The binder covers a patch of strands and loops on a bacterial multi-ubiquitin domain-containing protein, where acidic side chains lie beside a stretch of backbone open to hydrogen bonding.

Target sequence: MSESNVFEAEDVSAAVQAGRPVRDHGPYSVLIGDEALRFVGAVINDPIVTGSQILALARIRNAVEHQVFQILVTGRLEEISPDESVDLRAAGVEKFIVFESDSSYRMLVNDQSLEWGARQISGATLKTLAGVDVNDFDVWEIIVGGKDNLIGNKEFVDLTKPGVERFATKRFEAHIVVNAKPKIVHSRSLSYRDLVELAFPGSPHPANTVYTIDYDNGPHEFPEGSVVDGQYVHVKEGMEFYVIVSDQS

Starting binder, a nanobody: QVQLVESGGGLVQAGGSLRLSCAASGRTSSFTRMAWFRRAPGKEREFVAAIRLVSDSTYYTDSVKGRFTISRDHAKNTVSLQMNSLRPEDTAVYYCAALRRYRLLPENVESWGQGTRVTVSA

Folding the sequences together gives this model.
């Protein structure tokens, strides 16, 4: 049963991401999303697709009030007019986005110029477009001559203001103290085992060794507490941890 | 507001060439397109050529394809229109335009230049 007259739709996004050729024959499965980057699959038989066909798959009747963008495997966003054709097998198109708008806006994300089809954009969306983990990274609006503005995941930035908005992503960073020694961490949460390794780096951790872990200067909701094996703690700038070996024999 | 200043217009014989330039200054916006429109005597403004500022993708009206080339200088924030094989019907005032809207229509232009005159004699 290595070959069959029955086969599934070619997953265009998966093929393009993997760097493998898109199959010559349909049907094809394509991802179509909105400005919140919420994608759903749609099936099309013809590898040559127009902007109008993408709108139809998204159940949009009034093409005049909508824009179709392709997201290329390179990370670039490129608009497709209703009459313009894209060959799924050659274009490097990973996904499509449909905007309910007739306008687009230019911005810079990590010095890369991007075109966006909505008047505003969230911090989470900026990080996704930058190709970074939404939780492990922060995104900042760069203010020339001033303090850069941290943008929360659910916070929106207005792109209609004069000028071209500039954004930069940076891995999350917190300065904590573990057994009186300063540490820099890049995760918003730390496990019991993470804390043991921070306290005793490079040391063996025998399975029968138990550690007592306490902290203070923690988040507002839980300013102090303990961490046991199997638990995680939320990281706050300036947290202090006390990791002590408990005698197991 | 952005200010657009065209230059390079003039009188040329049919078959000749001209290069128009558009400099953008002032408060640059998040415009995504720069374009050239033209207005022939007795007619309305019509689209000629456009360039997307992010991708440098170019668009042309059919009557100028192969003869006109739109380009930009990223360092100087200028847009140029190289016009080759000019014809008398290309005679018009040429306007630089800045847009955020994908439809390349005069009513969608957010900022216009003052225009530069091109006259192509037979």
């Amino acid at each position: 049963m290595s070959e069959s007259n029955v086969f599934e739709a070619e997953d265009v996004s998966a093929a393009v991401q993997a760097g493998r050729p898109v199959r010559d024959h349909g049907p094809y499965s394509v991802l179509i999303g909105d400005e919140a980057l919420r994608f759903v699959g749609a099936v099309i038989n013809d590898p040559i697709v127009t902007g109008s066909q993408i709108l139809a798959l998204a159940r949009i009747r009034n093409a005049v009030e909508h824009q179709v963008f392709q997201i290329l495997v390179t990370g670039r966003l490129e608009e497709i007019s209703p009459d313009e054709s894209v060959d799924l097998r050659a274009a490097g198109v990973e996904k499509f986005i449909v905007f309910e708008s007739d306008s687009s806006y230019r911005m810079l994300v990590n010095d890369q110029s991007l075109e966006w089809g909505a008047r505003q954009i969230s911090g989470a969306t900026l990080k996704t477009l930058a190709g970074v983990d939404v939780n492990d990274f922060d995104v900042w609006e760069i203010i020339v001559g001033g303090k850069d503005n941290l943008i929360g995941n659910k916070e929106f930035v207005d792109l209609t203001k004069p000028g071209v908005e500039r954004f930069a992503t940076k891995r999350f960073e917190a300065h904590i103290v573990v057994n009186a020694k300063p540490k820099i961490v890049h995760s918003r949460s730390l496990s019991y085992r993470d804390l043991v390794e921070l306290a005793f780096p490079g040391s063996p951790h025998p399975a029968n060794t138990v550690y007592t872990i306490d902290y203070d200067n923690g988040p507002h909701e839980f300013p102090e507490g303990s961490v046991v094996d199997g638990q995680y703690v939320h990281v706050k700038e300036g947290m202090e941890f006390y990791v002590i070996v408990s005698d197991q024999s | 507001q952005v200010q657009l200043v065209e230059s390079g217009g003039g009188l040329v014989q049919a078959g000749g060439s001209l290069r128009l330039s558009c400099a953008a200054s002032g408060r640059t916006s998040s415009f995504t397109r720069m374009a050239w429109f033209r207005r022939a005597p007795g007619k309305e403004r019509e689209f000629v050529a456009a360039i997307r500022l992010v991708s440098d993708s170019t668009y042309y009206t059919d009557s100028v394809k192969g003869r006109f080339t739109i380009s930009r200088d990223h360092a100087k924030n200028t847009v140029s229109l190289q016009m080759n094989s000019l014809r008398p019907e290309d005679t018009a005032v040429y306007y630089c335009a800045a847009l955020r809207r994908y439809r390349l229509l005069p009513e969608n232009v957010e900022s216009w230049g003052q225009g530069t005159r091109v006259t192509v004699s037979a």

Residues are numbered sequentially along each chain, without an antibody scheme; CDR1 to CDR3 are the nanobody's binding loops. Every structure and effect here is computed rather than measured.

## Step 1: Y102R

What happens to predicted affinity when Y102R is introduced into CDR3?

Result: It rises, and the edit enters the working design. The binder's Tyr102 lies against target Gln67 and Asp102. Arginine loses those contacts, keeps a hydrogen bond to the target's Ala63 backbone, adds one to the His66 backbone and meets Pro82. This acidic neighbourhood may suit a positive side chain better than a bulky ring.

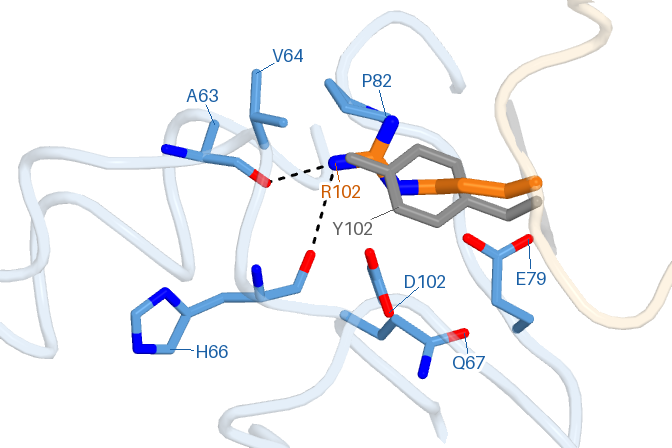
Y102R near target Ala63, His66, Gln67 and Asp102, with the old side chain gray, the new one orange and target residues blue. Throughout, dashed lines are the polar contacts of just the one model drawn; only those that persist from model to model count as bonds in the text.

## Step 2: T32S

Does T32S in CDR1 leave predicted binding better or worse?

Result: Worse, so Thr32 stays. Serine still hydrogen-bonds to target Ser104 but loses packing against Tyr105 and Arg106. Threonine's extra methyl group probably fills that space.

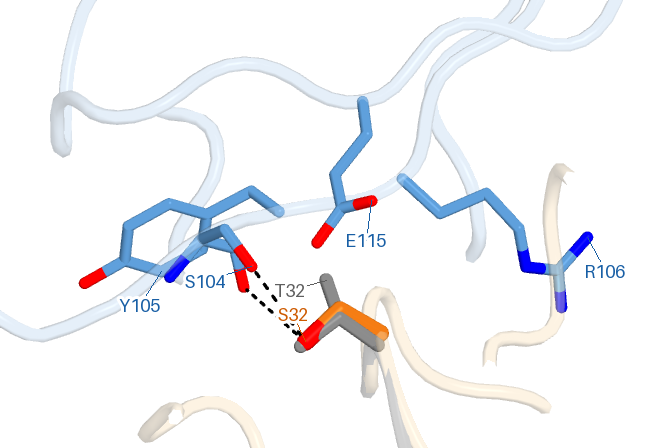
T32S beside target Ser104, Tyr105, Arg106 and Glu115.

## Step 3: R33K

Is R33K in CDR1 expected to weaken or strengthen binding?

Result: It strengthens predicted binding and is kept. Arg33 forms salt bridges with target Glu79 and Glu115 and a hydrogen bond with Ser104, whereas lysine only grazes Ser104. Elsewhere, backbone hydrogen bonds are both gained and lost, so the contacts do not readily explain the improvement.

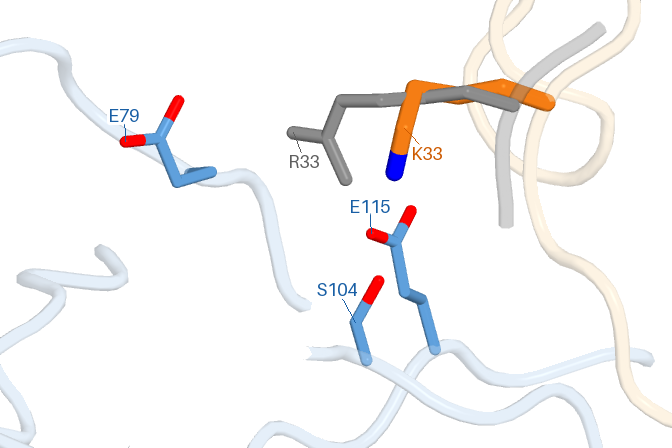
R33K with target Glu79, Ser104 and Glu115.

## Step 4: F31Y/T32W

How does computed affinity respond to F31Y/T32W in CDR1?

Result: It falls sharply, and both edits are dropped. In the working design, Phe31 makes a backbone hydrogen bond to target Arg106, and Thr32 nestles among target Ser104, Tyr105, Arg106 and Glu115. The variant cannot be placed reliably. Tryptophan may be too large here, though neither edit is tested alone.

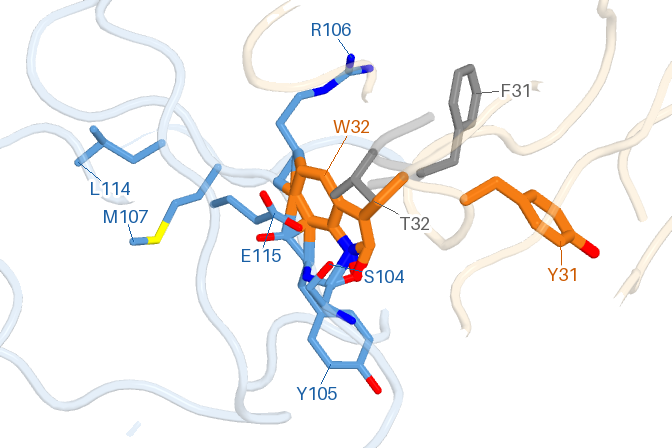
F31Y/T32W near target Ser104, Tyr105, Arg106 and Glu115.

## Step 5: L53Q/R102N

Is modelled binding better or worse with L53Q/R102N?

Result: Better, and both edits carry forward. In CDR2, Gln53 gives up most of leucine's contact with target Arg106. In CDR3, Asn102 keeps arginine's backbone pairing with target Asp102, now packs against that residue, and adds a hydrogen bond to Gln67. The binder's Tyr59 also gains a hydrogen bond to target Glu79. The compact amide plausibly fits well, but the credit belongs to the pair.

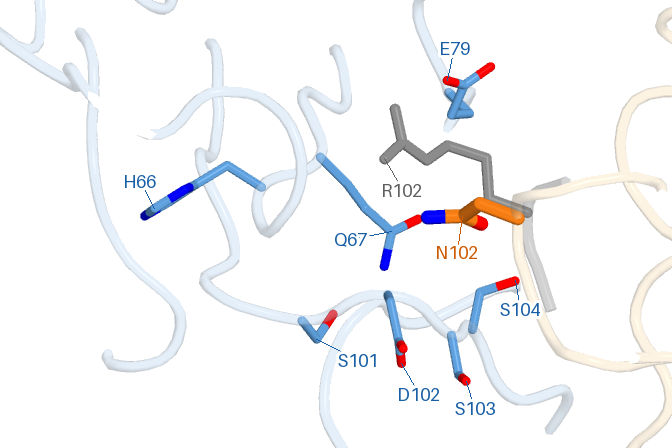
R102N with target Gln67, Glu79 and Asp102.

## Step 6: F31E/S55Q

Does F31E/S55Q, spanning CDR1 and CDR2, weaken or strengthen predicted binding?

Result: It weakens it greatly, and the working design stands. Beforehand, Phe31 only brushes target Arg106, as Ser55 does target Arg76 and Glu78. The variant has no dependable pose, and such light contacts leave the loss unexplained. Phe31 might support its loop's shape.

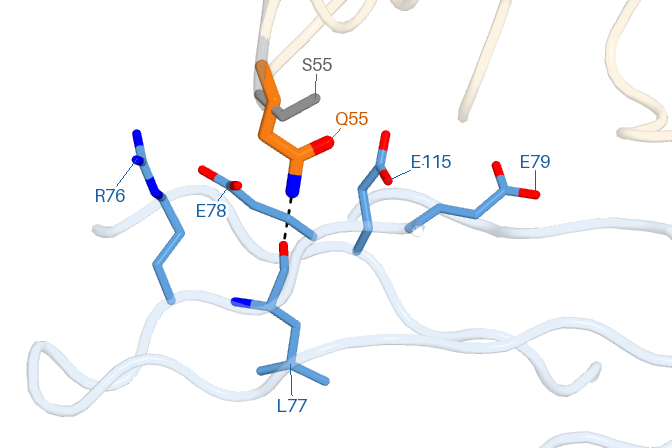
S55Q near target Arg76, Glu78 and Glu79.

## Step 7: R100Y

What does R100Y in CDR3 do to predicted affinity?

Result: It holds about steady, and Arg100 stays. Tyrosine preserves the backbone pairing with target Ser104 and the packing against Tyr105. It loses arginine's hydrogen bond to the target's Thr160 backbone, which suggests that bond is dispensable.

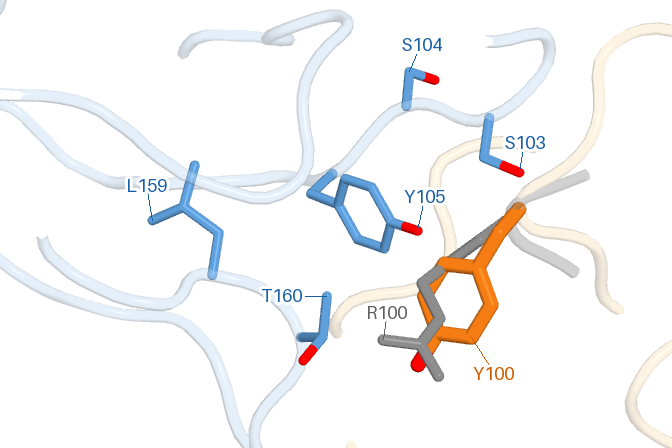
R100Y beside target Ser104, Tyr105 and Thr160.

## Step 8: N102Y

Should the binder be expected to bind better or worse with N102Y?

Result: Far worse in the prediction, so Asn102 remains. Tyrosine reaches further, touching target Glu79 and Pro82, but forfeits the hydrogen bond to Gln67. The binder's Thr32 and Lys33 each lose a hydrogen bond to target Ser104, so the ring may push neighbouring contacts out of line.

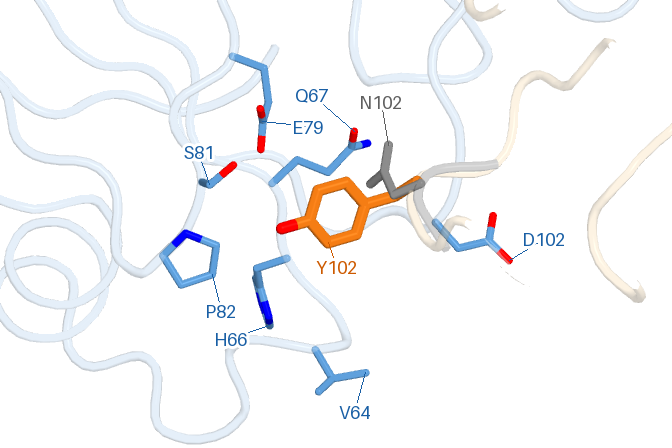
N102Y among target Gln67, Glu79, Pro82 and Asp102.

## Step 9: V54D/N102P

Does V54D/N102P strengthen or weaken modelled binding?

Result: It weakens it severely, and neither edit is kept. No convincing complex emerges. Aspartate would put a charge where CDR2's Val54 rests against target Arg106, Ser113, Leu114 and Glu115. Proline cannot replace Asn102's hydrogen bond to target Gln67 and lacks a backbone NH for pairing. Either change could be responsible.

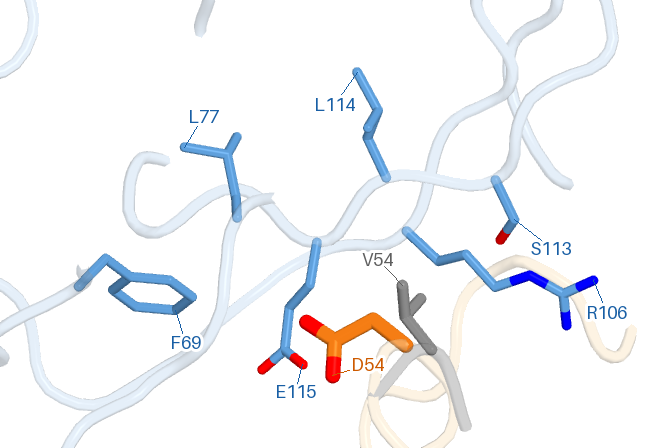
V54D laid onto the working design's pose, near target Arg106, Ser113, Leu114 and Glu115.

## Step 10: N102E

What happens to computed affinity with N102E?

Result: It drops steeply, and the edit is discarded. Asn102 contacts target Gln67 and Asp102, while the glutamate variant has no trustworthy placement. Repulsion from the target's Asp102 and Glu79 is a likely cause.

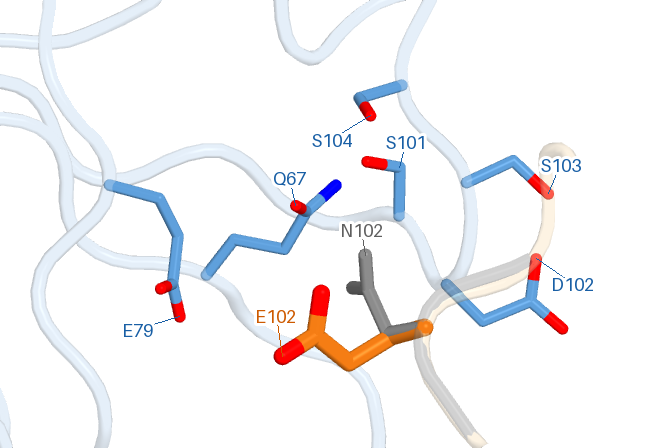
N102E laid onto the working design's pose, near target Gln67, Glu79 and Asp102.

## Step 11: R101T

Does R101T in CDR3 make predicted binding better or worse?

Result: Much worse, so Arg101 is retained. Its salt bridge with target Asp102 gives way to a hydrogen bond from threonine to that residue's backbone. Other contacts shift too, but the lost charge pair probably matters most.

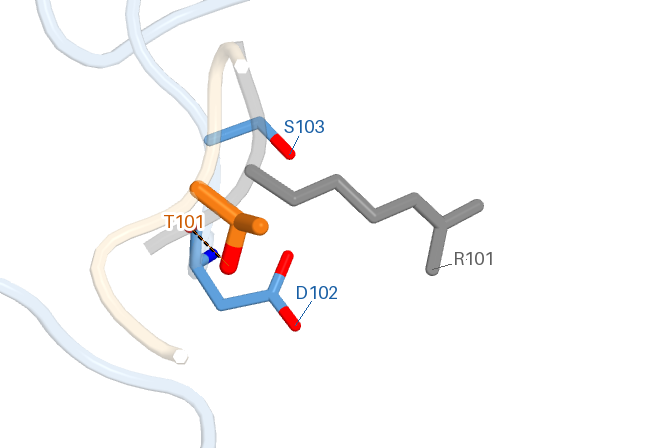
R101T with target Asp102 and Ser103.

## Step 12: R52K

Is binding predicted to weaken or strengthen with R52K in CDR2?

Result: It is predicted to weaken greatly, and Arg52 stays. Arginine forms salt bridges with both target Glu79 and Glu115, while lysine reaches only Glu79. The binder's Thr32, Lys33 and Tyr59 also lose hydrogen bonds. Charge alone seems insufficient without arginine's broad, forked tip to span both acids.

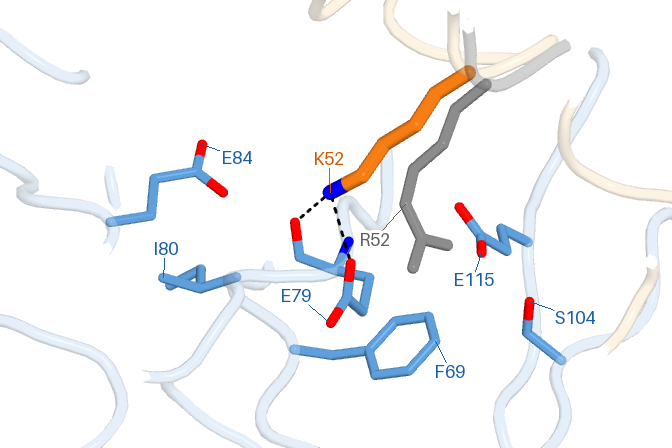
R52K near target Glu79, Ser104 and Glu115.

## Step 13: R100K

How does modelled affinity change with R100K?

Result: It falls, and the edit is set aside. Like tyrosine, lysine keeps the contacts with target Ser104 and Tyr105 and loses the bond to Thr160, so that bond alone cannot explain the decline. The binder's Thr32 also loses its bond to the target's Ser104 backbone. The flat groups of arginine and tyrosine may sit better against Tyr105.

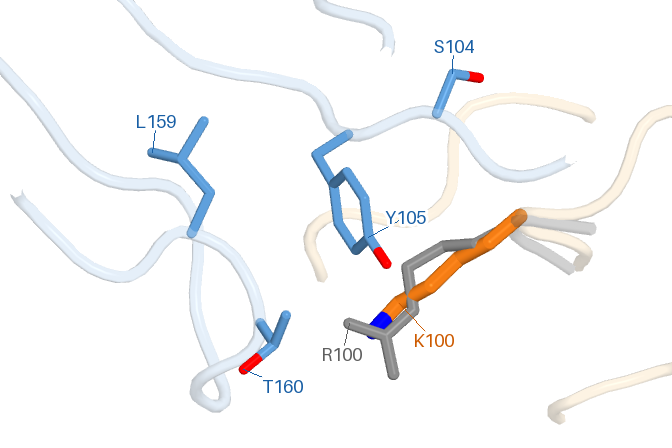
R100K beside target Ser104, Tyr105 and Thr160.

## Step 14: T32S/Y59W

Does T32S/Y59W leave computed binding better or worse?

Result: Far worse, and the working design is unchanged. The variant's position on the target is uncertain. Serine alone already costs packing in step 2, and tryptophan removes the hydroxyl with which CDR2's Tyr59 can bond to target Glu79. The two losses may compound.

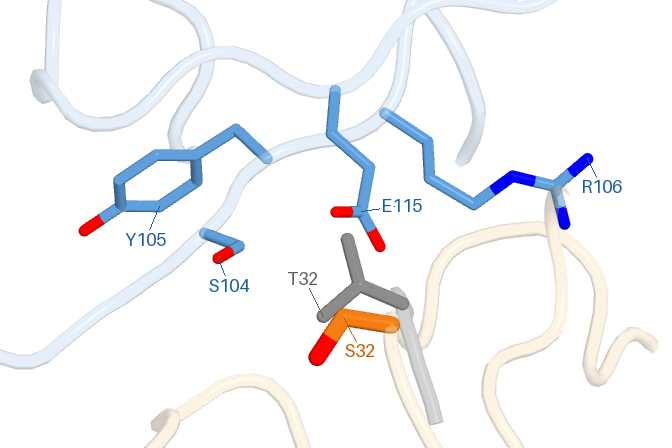
T32S with target Ser104, Tyr105, Arg106 and Glu115.

## What this target wants

The best design comes from step 5. It carries R33K/L53Q/Y102N relative to the start and is predicted to bind far better, with a confidently modelled interface.

Final sequence: QVQLVESGGGLVQAGGSLRLSCAASGRTSSFTKMAWFRRAPGKEREFVAAIRQVSDSTYYTDSVKGRFTISRDHAKNTVSLQMNSLRPEDTAVYYCAALRRNRLLPENVESWGQGTRVTVSA

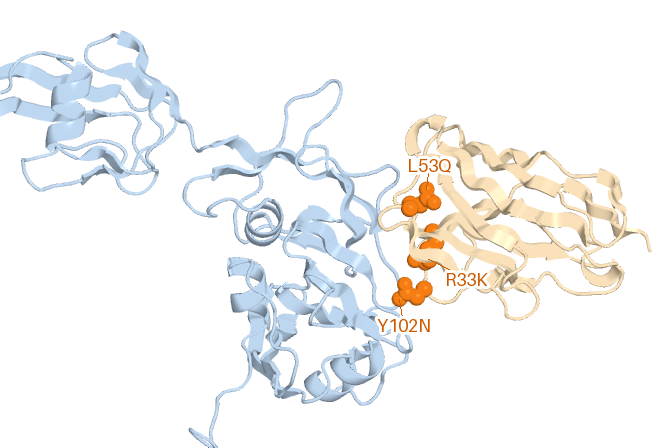
The final complex, with the target pale blue, the binder pale orange and the R33K/L53Q/Y102N side chains as orange spheres.

Backbone pairing underlies the modelled interface: binder positions 28, 30, 100 and 102 bond to target Gly163, Arg106, Ser104 and Asp102, respectively. Around these, the predictions favor binder Arg52 between target Glu79 and Glu115, and binder Arg101 against target Asp102.

On the binder, they also favor threonine at 32, lysine over arginine at 33, arginine or tyrosine at 100, and a compact, neutral amide at 102. Val54 supplies packing and Tyr59 a hydrogen bond, though neither is varied alone.

The predictions disfavor tyrosine or glutamate at 102, threonine at 101, serine at 32, and lysine at 52 or 100. Paired edits also suggest avoiding bulk at 32 and acids at 31 or 54.